# Fitting a nanobody to a toxin-antitoxin repressor

How can a binder cover a greasy patch of protein while accommodating the charges around it? That is the problem posed by this site on the cytotoxic translational repressor of a toxin-antitoxin stability system from Cyanophyceae, where hydrophobic side chains from helices and a strand lie beside several acidic ones.

Target sequence: MTGSTPFSIEKSDNFQRSFKKLAKFHGTGFVELVAQVLEDLLENQYPQNSRQEPLPGKIRLPEEWTFHKLELRFSKGASGQIRLMYLVNANTYTIKLVWIYSHEQFTKRPADADLKSVIQEILDC

Starting nanobody (VHH): QLQLVESGGGLVQAGGSMRLSCAASRNIRFDPVGWHRQAPGKQRELVAKITSGGTDYADSVKGRFTISRDNTKNTVYLQMNSLKVEDTAVYYCAATDFLTGDEYWGQGTQVTVSS

Residues are numbered sequentially along each chain, without an antibody numbering scheme. All structures and outcomes here are computed predictions, plausible but unverified by experiment. Each round starts from the best design so far and is compared with it.

## CDR1 against the acidic helix

The binder's Arg29 touches target Leu42 and forms a salt bridge with Glu43. What happens on changing Arg29 to Met? Computed binding goes down, and the nanobody cannot be placed reliably. Losing the charge may matter, but there are no dependable contacts to judge by.

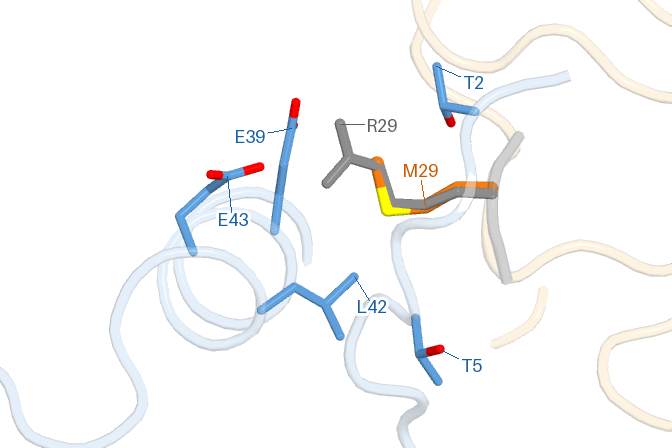
Arg29 to Met near target Glu39, Leu42 and Glu43, with the old side chain gray, the new one orange and target residues blue. These views use one predicted model apiece and draw its polar contacts as dashes; the discussion ignores those that don't recur across predictions.

Next door, Phe30 rests on target Leu38, Glu39 and Leu42. How does Phe30 to Leu fare? Predicted affinity increases greatly, and the substitution is kept. Leucine touches the same residues, while binder Ser52 gains contact with target Ser8 and binder Thr100 eases off target Val31. The smaller side chain probably lets the loop sit better.

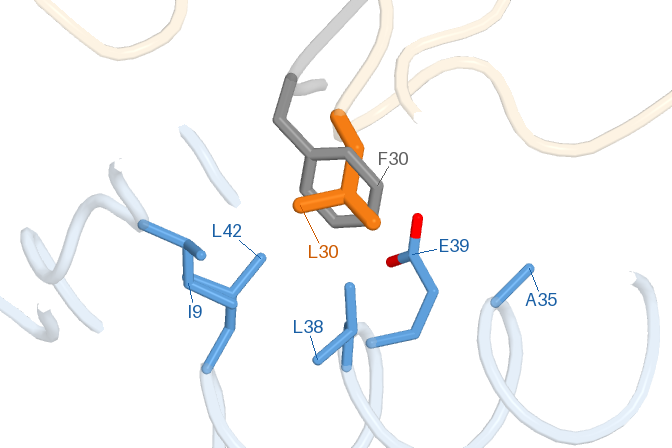
Phe30 to Leu beside target Leu38, Glu39 and Leu42.

## CDR2 and CDR3

With Ser52 in CDR2 now against target Ser8, what does Ser52 to Arg do? It is disfavored by the calculation. Arginine reaches target Leu42 and hydrogen-bonds to the backbone of Phe7, but perhaps this does not repay the cost of confining a long, charged side chain.

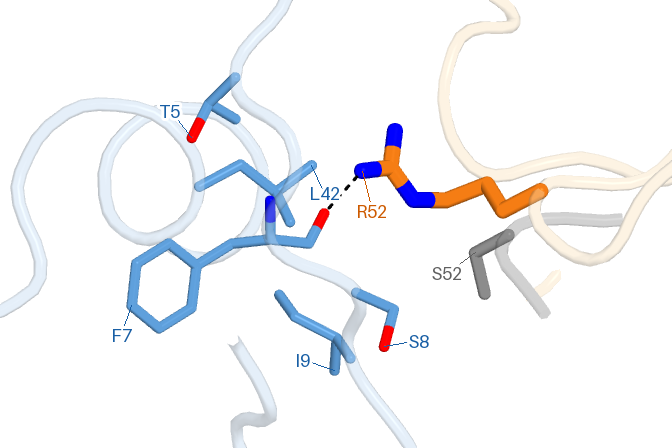
Ser52 to Arg near target Phe7, Ser8 and Leu42.

In CDR3, Thr100 only grazes target Val31. Does Thr100 to Val make a difference? Computed binding is essentially unchanged, so threonine stays. Valine does settle against Val31, suggesting that this contact is worth little.

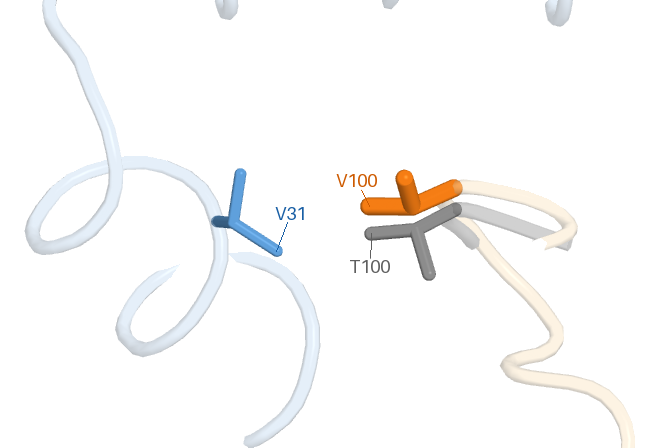
Thr100 to Val beside target Val31.

The binder's Leu99 sits among target Phe15, Phe19, Val34, Ala35 and Leu38, with a backbone hydrogen bond to Gln16. What follows from Leu99 to Val? The variant is predicted to bind far more weakly, with no trustworthy placement. Valine is probably too short to fill this hydrophobic pocket.

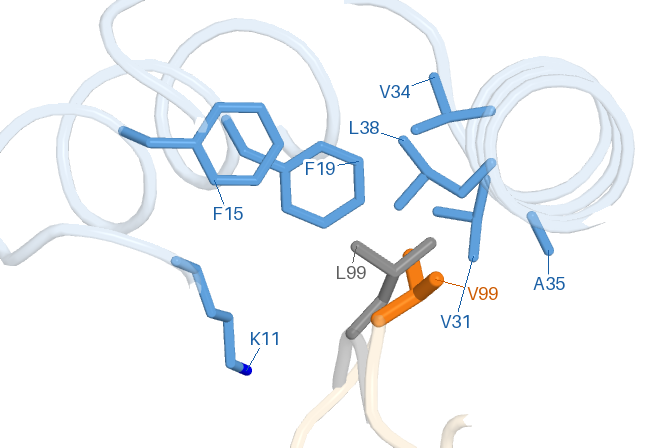
Leu99 to Val among target Phe15, Phe19, Val34 and Leu38.

## The loops around target Glu39 and Asp40

Binder Asn27 hydrogen-bonds to target Glu39, Thr51 has no lasting contact, and Ser52 touches target Ser8. What if Asn27 to Arg, Thr51 to Ser and Ser52 to Asp come together? The combination is predicted to stabilize the complex, and all three carry forward.

Arg27 lies against target Glu39, forms a salt bridge with Asp40 and hydrogen-bonds to the backbone of Gln36. Binder Arg29 and Leu30 gain backbone hydrogen bonds to Glu39, and Arg29 also bonds to the backbone of target Phe7. Ser51 and Asp52 make little or no contact, so Arg27 seems the likeliest contributor, though this round cannot separate them.

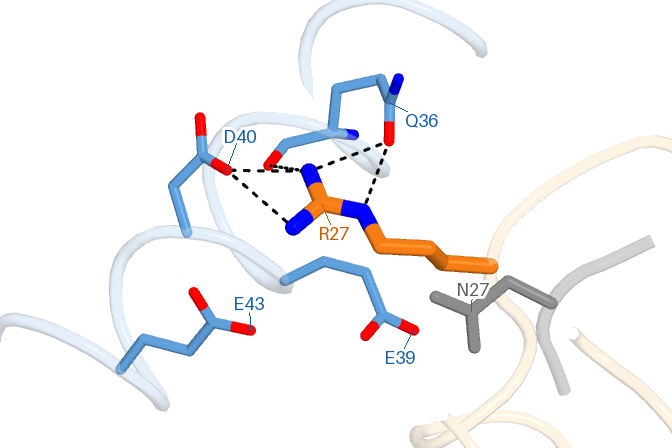
Asn27 to Arg near target Gln36, Glu39 and Asp40.

Arg27 now pairs with target Asp40, Leu30 also reaches target Ile9, and binder Asp97 has no regular partner. What comes of Arg27 to Asn, Leu30 to Phe and Asp97 to Leu? Computed binding goes down sharply. The salt bridge, the Ile9 contact and Arg29's bonds to Phe7 and Glu39 disappear, while Leu97 stays off the target. The two reversions could explain this, but each substitution's share is unknown.

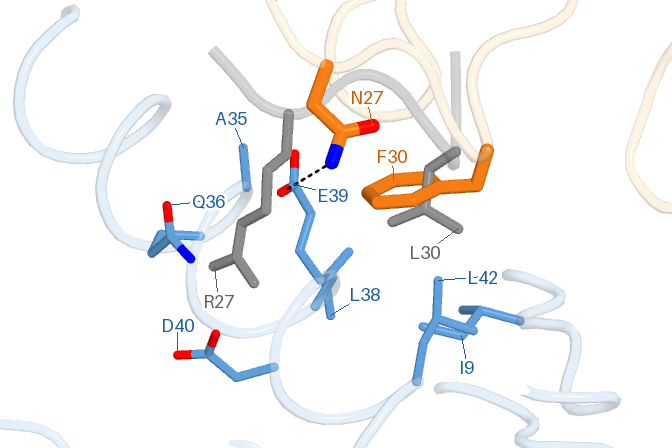
Leu30 to Phe and Arg27 to Asn near target Ile9, Glu39 and Asp40.

What about Arg27 to Asn alone, replacing the partner of target Gln36, Glu39 and Asp40? Predicted affinity decreases. Asparagine contacts only Glu39, and the hydrogen bonds that binder residues 29 and 30 had gained are lost. Arginine therefore appears both to pair with Asp40 and to steady the loop.

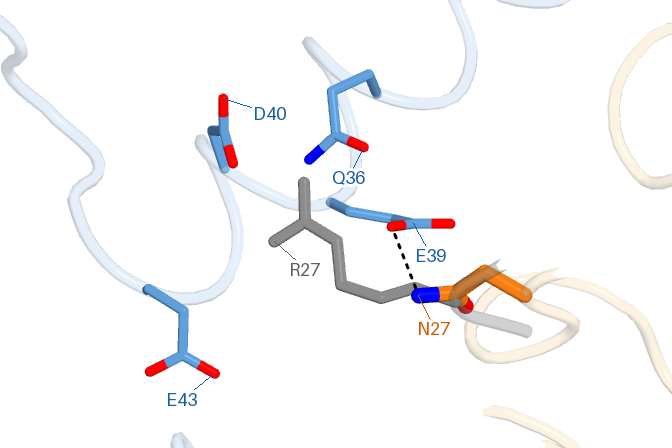
Arg27 to Asn beside target Gln36, Glu39 and Asp40.

Binder Arg29 touches target Thr5 and Leu42 and hydrogen-bonds to the backbones of Thr5 and Phe7. How is Arg29 to Gly received? Predicted affinity holds about level, and arginine is retained. Glycine keeps the backbone hydrogen bond to target Glu39, and binder Asp52 settles against target Ser8. The side chain seems dispensable, so lost charge alone cannot explain the earlier methionine result.

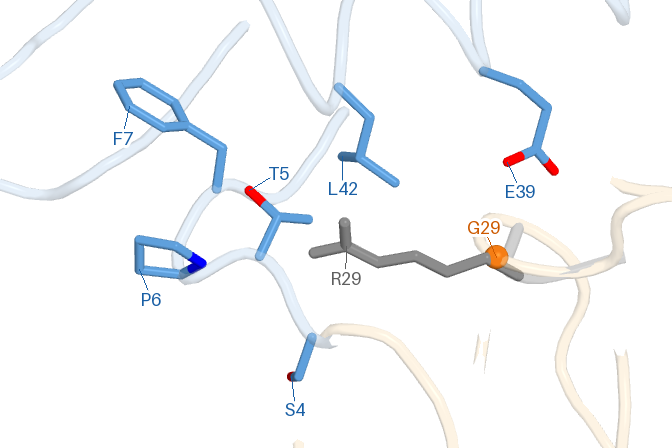
Arg29 to Gly near target Thr5, Phe7, Glu39 and Leu42.

## The hydrophobic pocket and the acidic rim

Arg27 meets target Asp40, Leu30 lies between target Ile9 and the acidic helix, and Leu99 occupies the pocket. What is the effect of Arg27 to Asn, Leu30 to Phe and Leu99 to Ile? The trio is strongly disfavored by the calculation, and no reliable arrangement emerges. Both reversions restore residues that fared worse before, so isoleucine's part cannot be read here.

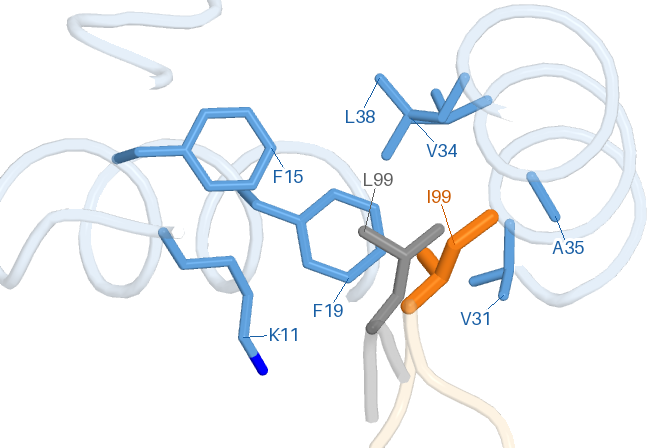
Leu99 to Ile, overlaid on the earlier design's pose, among target Phe15, Phe19 and Leu38.

Asp97 in CDR3 makes no persistent contact with the target. What does Asp97 to Gly bring? Computed binding goes up, making this the best design so far. Glycine has no steady contact either, but binder Arg26 gains a salt bridge with target Glu32. The effect is presumably indirect, through a freer backbone or less negative charge near an acidic surface.

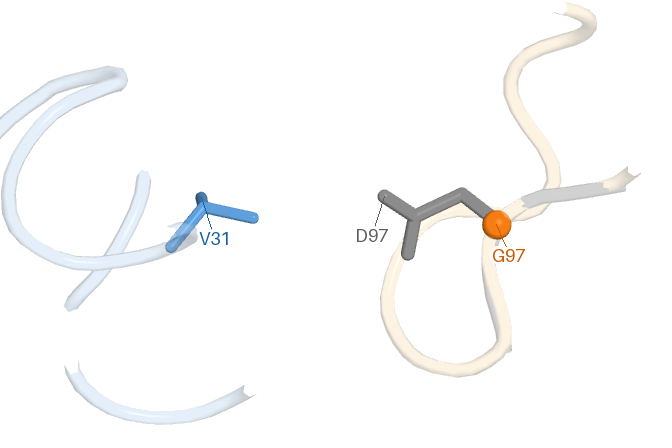
Asp97 to Gly, shown with target Val31.

Arg27 still pairs with target Asp40 and Leu99 fills the pocket, while binder Asp102 has no stable contact. How do Arg27 to Asn, Leu99 to Pro and Asp102 to Ser fare together? They are predicted to destabilize the complex severely, leaving its geometry uncertain. Proline may underfill the pocket and distort the loop, adding to the loss of arginine, but the effects are not separated.

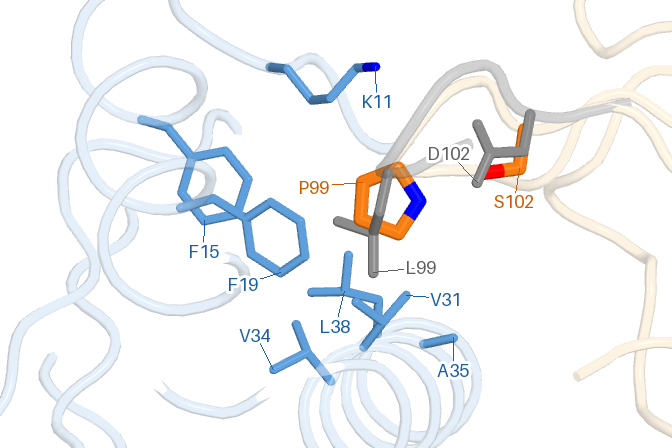
Leu99 to Pro and Asp102 to Ser, overlaid on the earlier design's pose, with target Phe15, Phe19 and Val31.

Binder Arg27 lies along target Glu39 as it reaches Asp40. What happens with Arg27 to His? The variant is predicted to bind more weakly. Histidine still touches Glu39 but loses the Asp40 bridge, probably because it is shorter and mostly uncharged. A new bridge from binder Arg29 to target Glu43 apparently does not compensate.

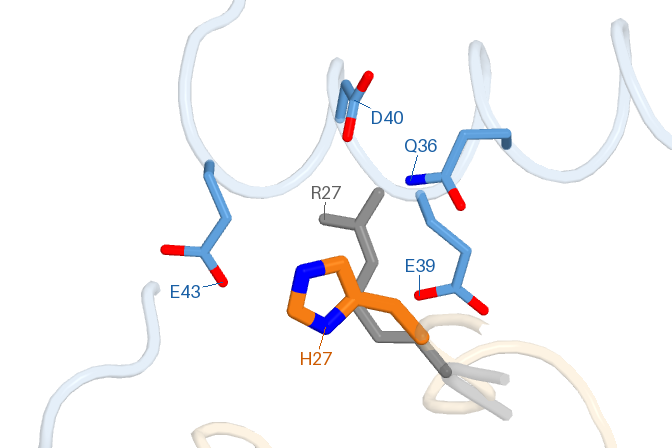
Arg27 to His near target Glu39, Asp40 and Glu43.

With Gly97 in place, how does Arg27 to Asn play out at the same Glu39 and Asp40 contacts? Predicted affinity decreases steeply. Asparagine hydrogen-bonds to Glu39, but the Asp40 bridge goes, as does the one between binder Arg26 and target Glu32. That double loss may explain the larger penalty this time.

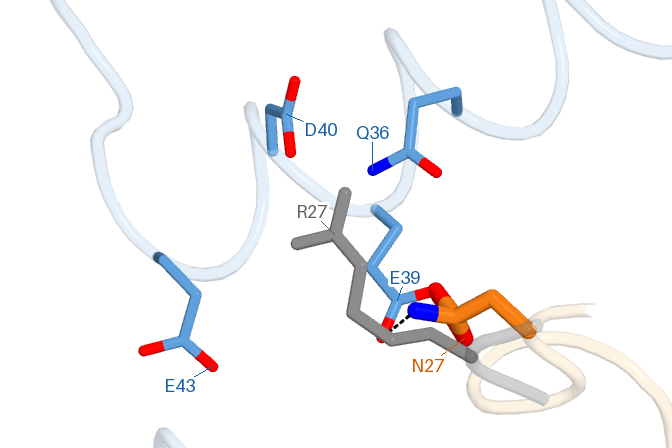
Arg27 to Asn alongside target Glu39 and Asp40.

Leu99 contacts target Phe15, Phe19, Val34, Ala35 and Leu38. What does Leu99 to Ile do by itself? Computed binding goes down. Isoleucine keeps the other pocket contacts but misses Phe15, suggesting that branching closer to the backbone limits its reach despite its equal size.

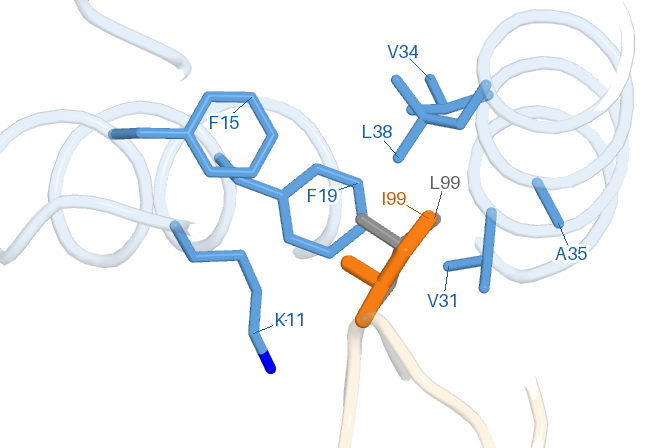
Leu99 to Ile among target Phe15, Phe19, Val34 and Leu38.

Back beside target Glu39 and Asp40, what results from Arg27 to Glu? The substitution is predicted to destabilize the complex. Glutamate hydrogen-bonds to target Gln36 but brings negative charge close to both acids. Repulsion is the likely cost, perhaps softened by a new salt bridge from binder Arg29 to Glu39.

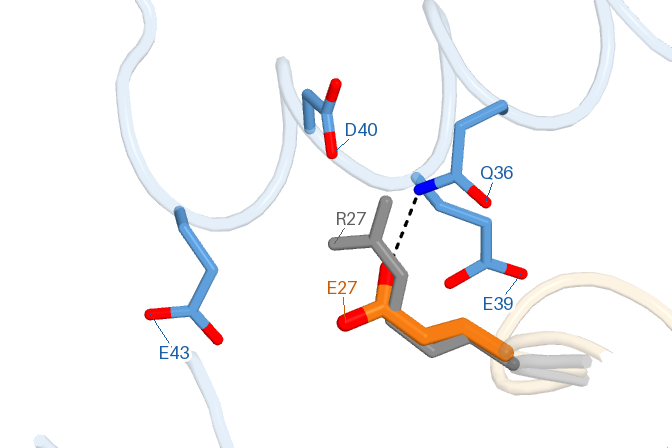
Arg27 to Glu near target Gln36, Glu39 and Asp40.

In the pocket, where leucine meets target Phe15 and Phe19, how does Leu99 to Met compare? It is disfavored by the calculation. Methionine touches all of leucine's partners plus Val31, and binder Arg29 gains a hydrogen bond to the backbone of target Thr5. However, binder Thr100 loses Val31 and Arg26 loses its bridge to target Glu32. The longer chain may shift how the nanobody sits.

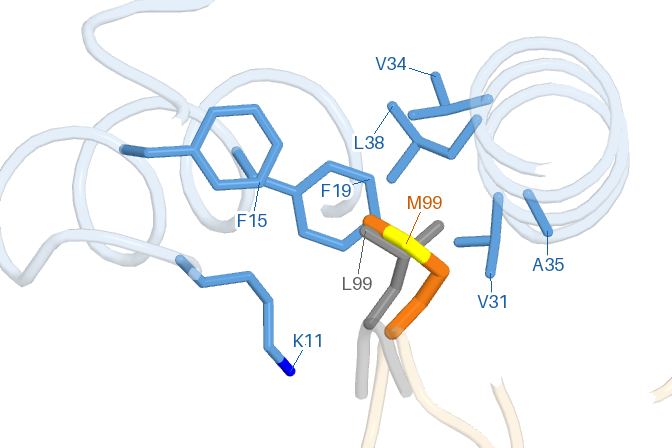
Leu99 to Met among target Phe15, Phe19, Val31 and Leu38.

## The whole interface

The best design overall carries Asn27 to Arg, Phe30 to Leu, Thr51 to Ser, Ser52 to Asp and Asp97 to Gly. It is predicted to bind far more tightly than the starting nanobody, with a confidently modelled interface.

Final sequence: QLQLVESGGGLVQAGGSMRLSCAASRRIRLDPVGWHRQAPGKQRELVAKISDGGTDYADSVKGRFTISRDNTKNTVYLQMNSLKVEDTAVYYCAATGFLTGDEYWGQGTQVTVSS

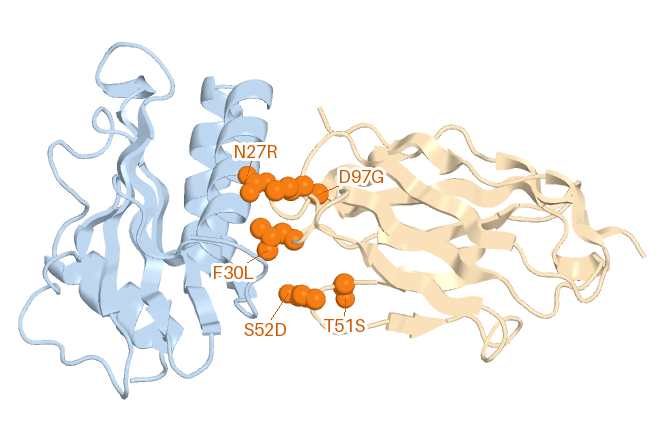
The final complex, with the target pale blue, the binder pale orange and side chains that differ from the start as orange spheres.

The predictions favor a hydrophobic core of well-matched shapes: binder Leu99 in the pocket by target Phe15 and Phe19, and Leu30 against target Ile9, Leu38 and Leu42. Binder Phe98, never varied, adds contacts with target Ile9, Lys11 and Leu38. At the rim, they favor a long, positive side chain at binder position 27 to reach target Asp40, accompanied by Arg26 pairing with target Glu32. Glycine is preferred to aspartate at 97, while glycine at 29 and valine at 100 are tolerated.

They disfavor valine, isoleucine or methionine at 99, phenylalanine at 30, asparagine, histidine or glutamate at 27, methionine at 29 and arginine at 52. On this surface, matching shape and charge appears to count for more than adding contacts.